# A minibinder against a RatA family toxin

The binder covers a largely hydrophobic surface on a type II toxin-antitoxin system RatA family toxin from Parvibaculaceae. The surface combines a helical stretch rich in methionine, leucine and valine with a short turn between strands. Against it, the 94-residue minibinder sets its first helix, a loop and part of its sheet.

Target sequence: MRNFHTTYRMPYGADEMFALAADIETYPEFVPLCEKATVHSRSDEGEGREFLEASLVVGYAQLGIHETFVSDVTLDPAGRHIHVFSNKGPVKHLETNWYFHDLDDGSSEIEFAVTYRMRHMPLQLVVGMMFEKAFEKIANAFRARANALYGEHPELGQEATA

Starting binder: SYVTEEFIVKADQQDLFLKVSETLLDEGPPVEKLEYDEEKGMFIYYLTLKDKGKELKGVIELTKQGDKVKVKVTVEKDEKMEKVKDKVVEEAKN

Predicted structure:
Amino acid sequence: MRNFHTTYRMPYGADEMFALAADIETYPEFVPLCEKATVHSRSDEGEGREFLEASLVVGYAQLGIHETFVSDVTLDPAGRHIHVFSNKGPVKHLETNWYFHDLDDGSSEIEFAVTYRMRHMPLQLVVGMMFEKAFEKIANAFRARANALYGEHPELGQEATA
Amino acid sequence: SYVTEEFIVKADQQDLFLKVSETLLDEGPPVEKLEYDEEKGMFIYYLTLKDKGKELKGVIELTKQGDKVKVKVTVEKDEKMEKVKDKVVEEAKN
């Protein structure tokens, strides 16, 4: 069982970054290595929480990765937390936690923690390399997406209730 | 035709696998298939490069031999593929 844990600063608040990360169907539009994202089912769990069954198609040809990851996702906006779990397909165990923390200057810190075990040894090793090599690129893509949604015209990224 | 280079290094097999994989990530062709043969204790990279309508092949084998690893790199004779072979050999020996 291997793990990867990192934190990264984003120039927007925790609620804004949670909302961006929670919209997983948009990932193919901006997330490197994500070729497709599909939500197969969605249920309301009360208090704004949602439970999703979703899949991501991840391609990283230089490392021989082209895999579909089917996962159970819990979106908790009040806790500013996303939980991802999988034990299907190429995955023996995958558990991811995203935490979104407000900082004093109006920015946020995103905490990303994953514990993983793949069914095949080569995949287990290269997935670890993928996290180490690709995470900064993915974080930059999230930052660029947040700028497009919240930077110049914040109302376009969040529907105003007033 | 193919060019083969084979040698043995004192290394941890998983560390060498990661180093070779990083070399391919930075400078190599796509990895078409990546396997581990448990009976032989061997990682196998199948490389495919499409260049000017041609499909060029390569195979990298990393076989555990105690505290050593046997490295075998076989690529089609081609300037680009031989450059990949040379880089993999260089990095594996360091």
């Amino acid at each position: 069982m291997r793990n990867f844990h990192t934190t990264y600063r984003m120039p927007y608040g925790a609620d804004e970054m949670f909302a961006l990360a929670a919209d997983i169907e948009t990932y193919p539009e901006f997330v490197p290595l994500c070729e497709k994202a599909t939500v197969h089912s969605r249920s309301d769990e009360g208090e704004g929480r949602e439970f999703l069954e979703a899949s991501l198609v991840v391609g990283y040809a230089q490392l021989g990765i082209h895999e579909t990851f089917v996962s159970d996702v819990t979106l908790d906006p009040a806790g500013r937390h996303i939980h991802v779990f999988s034990n299907k397909g190429p995955v023996k165990h995958l558990e991811t936690n995203w935490y979104f923390h407000d900082l004093d200057d109006g920015s946020s810190e995103i905490e990303f923690a994953v514990t993983y075990r793949m069914r095949h040894m080569p995949l287990q090793l290269v997935v670890g390399m993928m996290f180490e090599k690709a995470f900064e690129k993915i974080a930059n893509a999230f930052r660029a997406r947040a700028n497009a949604l919240y930077g110049e015209h914040p109302e376009l990224g969040q529907e105003a209730t007033a | 035709s193919y060019v083969t280079e084979e040698f043995i290094v004192k290394a941890d097999q998983q560390d060498l696998f990661l180093k070779v994989s990083e070399t391919l990530l930075d400078e190599g062709p796509p990895v078409e298939k990546l396997e581990y043969d448990e009976e032989k204790g061997m990682f196998i990279y199948y490389l495919t490069l499409k260049d000017k309508g041609k499909e060029l092949k390569g195979v990298i084998e990393l076989t555990k031999q105690g505290d050593k690893v046997k490295v075998k790199v076989t690529v089609e004779k081609d300037e680009k593929m031989e450059k990949v072979k040379d880089k993999v050999v260089e990095e594996a020996k360091n």

All structures and binding outcomes here are computed, not measured. Each step makes one change to the running best, which is replaced only by a variant predicted to bind better.

## The sheet and helix around target Pro122 and Leu125

Step 1 is L34Y, in the binder's second strand, where leucine rests on target Pro122. The variant is predicted to match the running best. Tyrosine hydrogen-bonds to the backbone of target Leu63 and touches Gly64, Pro122 and Val126. There seems to be room for a larger residue, though added contacts need not bring a gain.

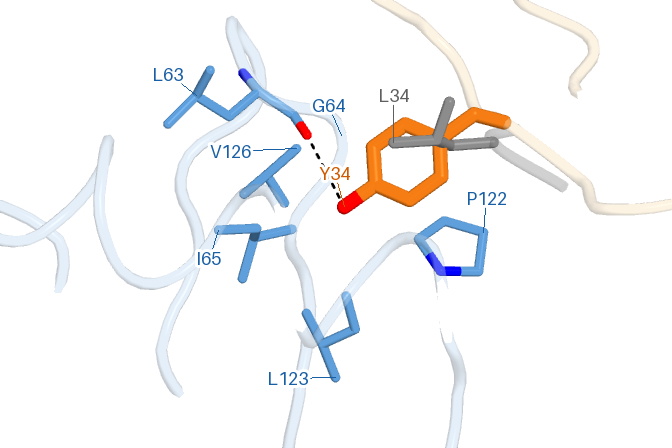
L34Y near target Leu63, Gly64, Pro122 and Val126, with the old side chain gray, the new one orange and target residues blue. Dashes in these pictures mark polar contacts in a single prediction; the description keeps to bonds found in a majority of the models.

Step 2, Q14L, replaces a first-helix glutamine that lies against target Leu125. Carrying it, the binder is predicted to be greatly impaired. No reliable binding arrangement emerges. Leucine might seem a natural partner for another leucine, and the contacts do not explain the loss.

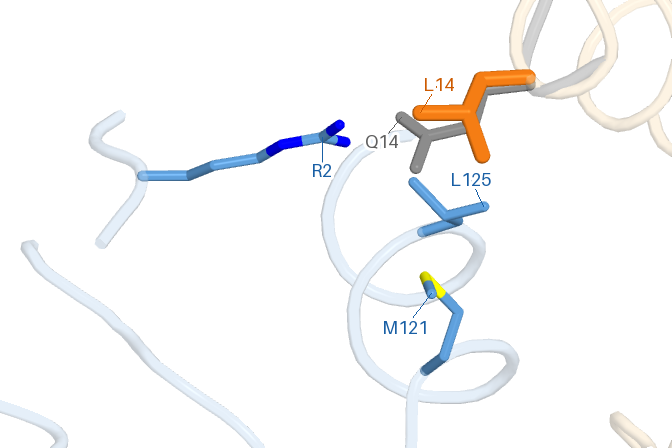
Q14L, overlaid on the earlier design's pose, with target Arg2, Met121 and Leu125.

Step 3, F43I, alters the third strand, where phenylalanine spans target Met121, Pro122 and Leu125. The predicted binding outlook is negative, and the binder's placement becomes uncertain. Isoleucine is hydrophobic too, but probably cannot cover what the flat ring covers.

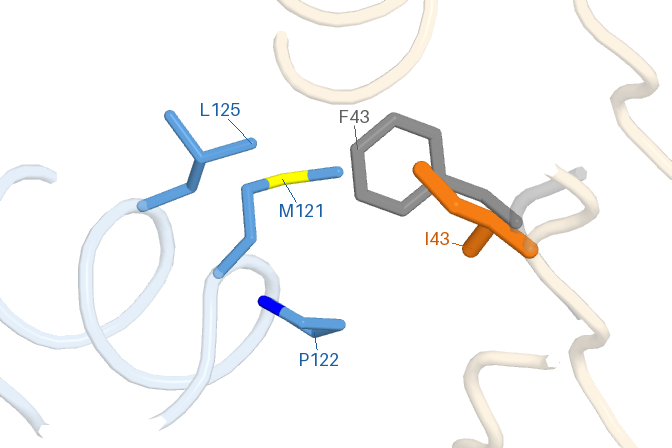
F43I with target Met121, Pro122 and Leu125.

Step 4, Y45F, removes the hydroxyl from a third-strand tyrosine that has no persistent target contact. The binder ends up binding better in the prediction, and Y45F is carried forward. Phe45 also stays clear of the target, while binder Leu34 gains contact with target Val126 and binder Leu24 loses its backbone hydrogen bond to Gln62. The benefit may come indirectly, through the binder's own packing.

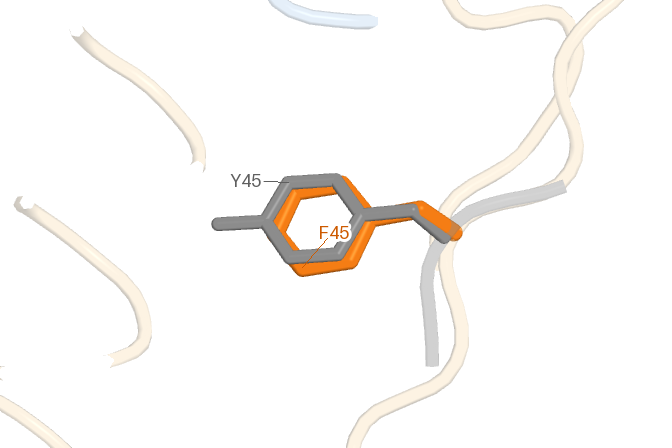
Y45F, with no target residue close enough to draw.

Step 5, F43V, returns to the ring over target Met121, Pro122 and Leu125. For this variant, predicted affinity declines. Valine only grazes Met121, and binder Leu34 loses Val126. New contacts from binder Gln14 and Val31 apparently cannot offset a side chain too short for the patch.

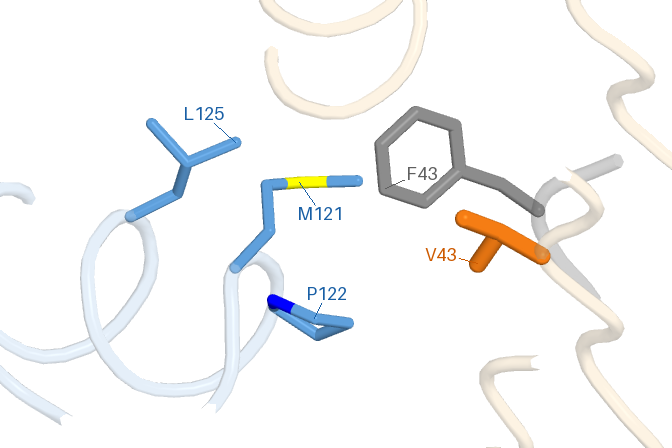
F43V with target Met121, Pro122 and Leu125.

## The surface from target Leu63 to Met129

Step 6, S21G, removes a first-helix side chain that touches target Met129. All told, the variant is predicted to bind more weakly. Glycine hardly reaches Leu63 or Met129, and the salt bridge to target Lys133 shifts from binder Glu22 to Asp26. Glycine probably leaves a gap and may also loosen the helix.

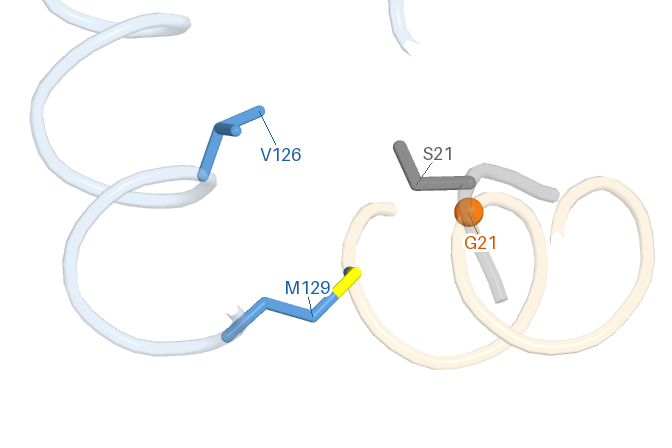
S21G with target Val126 and Met129.

Step 7, L34M, changes the leucine now touching target Pro122 and Val126. The variant is predicted to outperform the running best, and Met34 joins Phe45. Methionine keeps those contacts and reaches Leu63 and Ile65, while binder Leu24, Pro29 and Val31 gain backbone hydrogen bonds to Gln62. Val31 gives up contacts with Ala61 and Gly64. A flexible nonpolar chain may fit this space better than leucine or a rigid tyrosine.

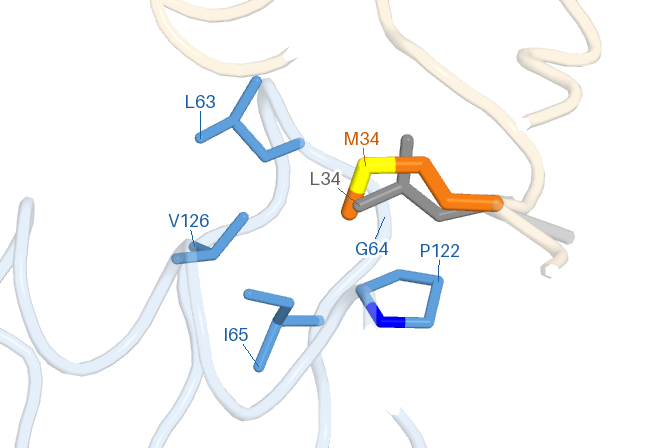
L34M with target Leu63, Ile65, Pro122 and Val126.

Step 8, L18V, shortens a first-helix residue lying on target Leu125 and Met129. Carrying it, the binder is essentially unchanged in predicted binding, so leucine stays. Valine retains only Met129, which suggests that the Leu125 contact from this position is dispensable.

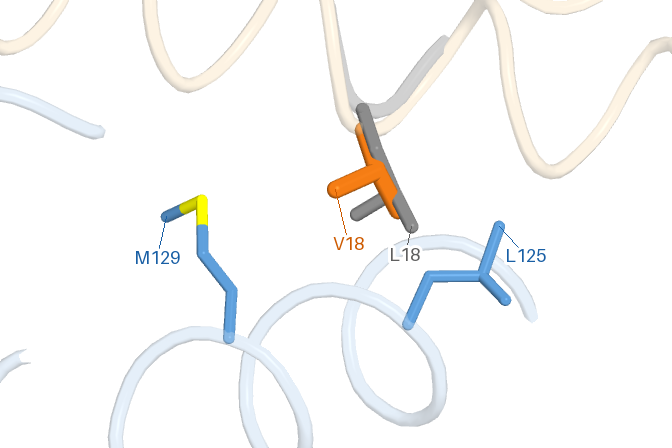
L18V with target Leu125 and Met129.

## The ends of the target's helical stretch

Step 9, F43Q, puts an amide in place of the ring on target Met121, Pro122 and Leu125. The predicted outlook is strongly negative, with no dependable model of the complex. Glutamine fares worse than isoleucine or valine did, plausibly because it sacrifices both the ring's breadth and its nonpolar character.

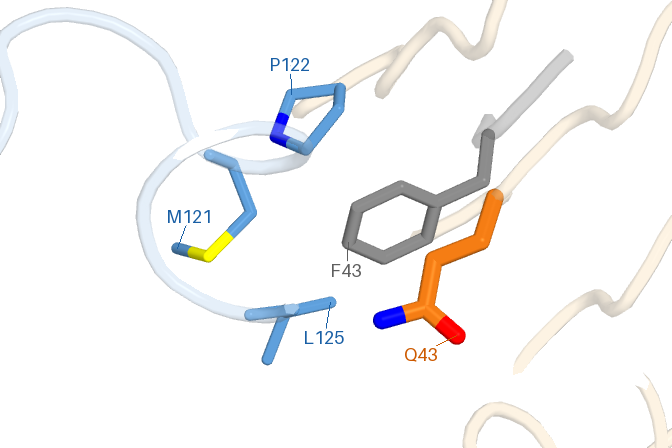
F43Q with target Met121, Pro122 and Leu125.

Step 10, E22M, replaces a first-helix glutamate that lies against target Met129 and Lys133. The binder ends up with about the same predicted binding, and glutamate stays. Methionine touches the same residues, so the negative charge appears to be optional.

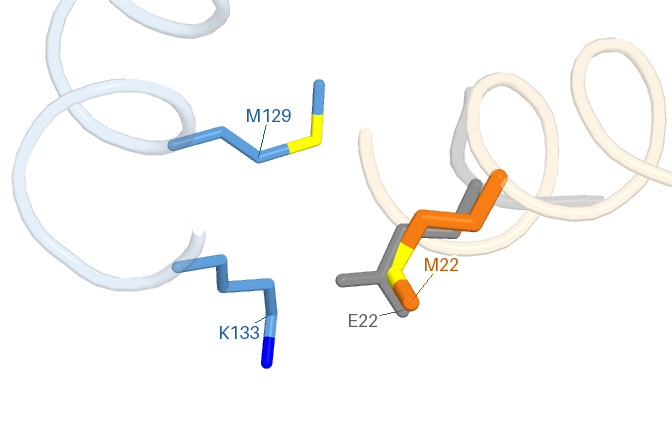
E22M with target Met129 and Lys133.

Step 11, Y36E, changes a second-strand tyrosine that covers target Met121 and Pro122. Predicted affinity declines sharply. Glutamate still touches Pro122 and hydrogen-bonds to the backbone of Met121. That bond is probably poor compensation for losing an aromatic face and placing a charge beside nonpolar residues.

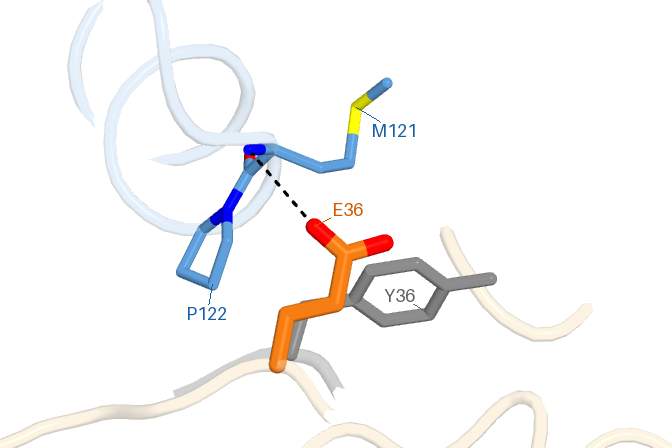
Y36E with target Met121 and Pro122.

Step 12, E35D, shortens the neighboring glutamate, which only brushes target Pro122. All told, the variant is predicted to bind no differently and is set aside. Aspartate forms a hydrogen bond to target His120, but at this edge of the interface it likely adds little.

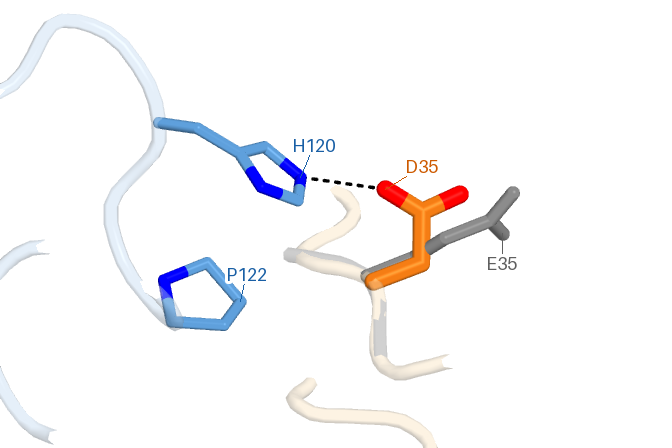
E35D with target His120 and Pro122.

## The binder's helix, loop and adjoining strand

Step 13, F17Q, replaces the first-helix phenylalanine seated on target Pro122, Leu125 and Val126. The variant is predicted to fall far below the running best, and its position on the target is unresolved. As at position 43, an amide seems a poor substitute for a ring on a hydrophobic surface.

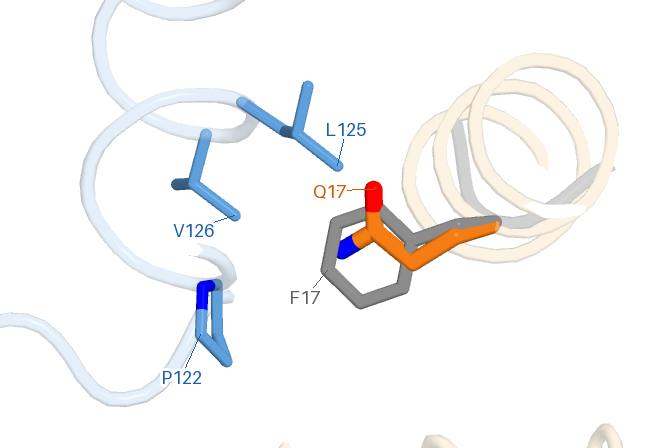
F17Q with target Pro122, Leu125 and Val126.

Step 14, V31Y, enlarges a loop valine that touches target Leu63 and forms backbone-to-backbone hydrogen bonds with Gln62 and Gly64. Carrying it, the binder is severely impaired in predicted binding. No trustworthy pose is found. The bulky ring may prevent the backbones from approaching closely enough to pair.

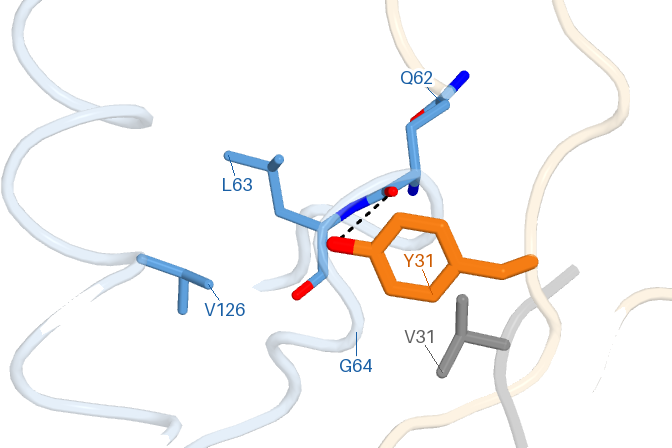
V31Y with target Gln62, Leu63, Gly64 and Val126.

Step 15, S21V, revisits the serine against target Met129. The predicted outlook is positive, and Val21 enters the running best. Valine contacts both Leu63 and Met129, although binder Glu22 loses touch with Met129. Read alongside the glycine result, this suggests a small hydrophobic gap that valine fills better than serine.

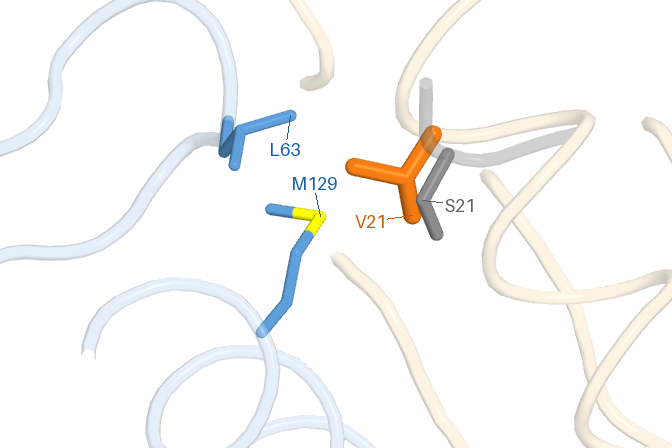
S21V with target Leu63 and Met129.

Step 16 repeats E35D with Val21 present, the glutamate again only brushing target Pro122. The binder ends up binding about as well as before in the prediction, so Glu35 remains. This time aspartate merely skims His120 and Pro122, suggesting that its earlier hydrogen bond is not a stable feature.

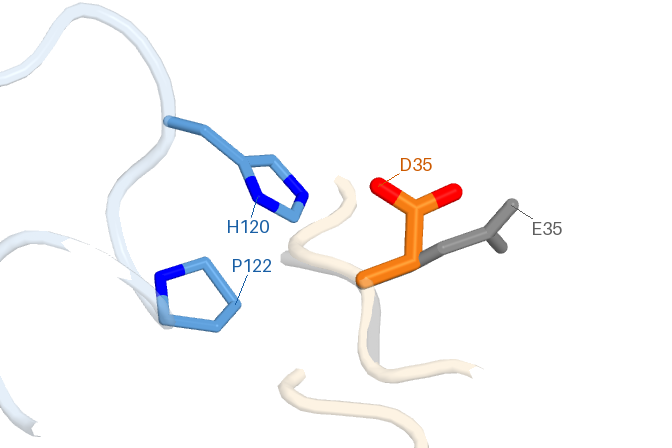
E35D with target His120 and Pro122.

Step 17, P30T, changes a loop proline in light contact with target Ala61 and Gln62. Predicted affinity holds steady, and proline is retained. Threonine makes equally light contact, while backbone hydrogen bonding to Gln62 is lost at binder Gly28 and Pro29 and gained at Leu25. The binder seems able to hold Gln62 in more than one way.

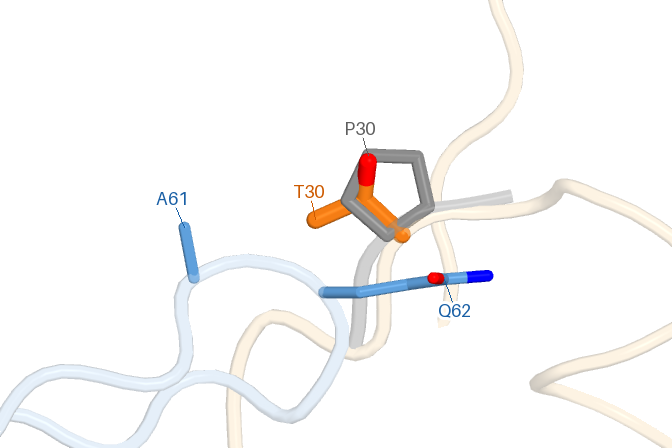
P30T with target Ala61 and Gln62.

## What the target wants

The best design combines Y45F, L34M and S21V. It is predicted to bind far better than the starting binder, with a confidently modelled interface.

Final binder: SYVTEEFIVKADQQDLFLKVVETLLDEGPPVEKMEYDEEKGMFIFYLTLKDKGKELKGVIELTKQGDKVKVKVTVEKDEKMEKVKDKVVEEAKN

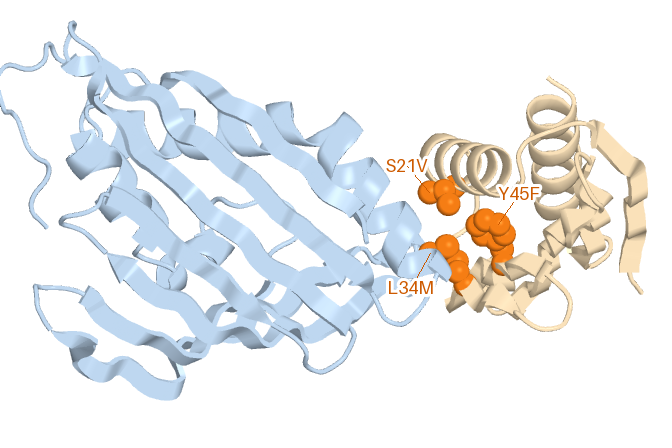
The final complex, with the target pale blue, the binder pale orange and side chains that differ from the start as orange spheres.

The predictions favor aromatic coverage of the target's Met121, Pro122, Leu125 and Val126, supplied by binder Phe17, Tyr36 and Phe43. Aliphatic residues link this patch to the turn: a compact valine at 21 between target Leu63 and Met129, and a flexible methionine at 34 reaching Leu63, Ile65 and Pro122. At the turn, binder Leu25 rests on Tyr60, Gln62 and Leu63, while a small Val31 pairs its backbone with Gln62 and Gly64. Phenylalanine is favored over tyrosine at 45, despite making no lasting contact.

Binder positions 18, 22, 30 and 35 tolerate the changes tried, without predicted gain. The predictions disfavor polar or charged replacements for the interface rings, smaller aliphatic residues at 43, glycine at 21, a bulky ring at 31 and leucine in place of Gln14.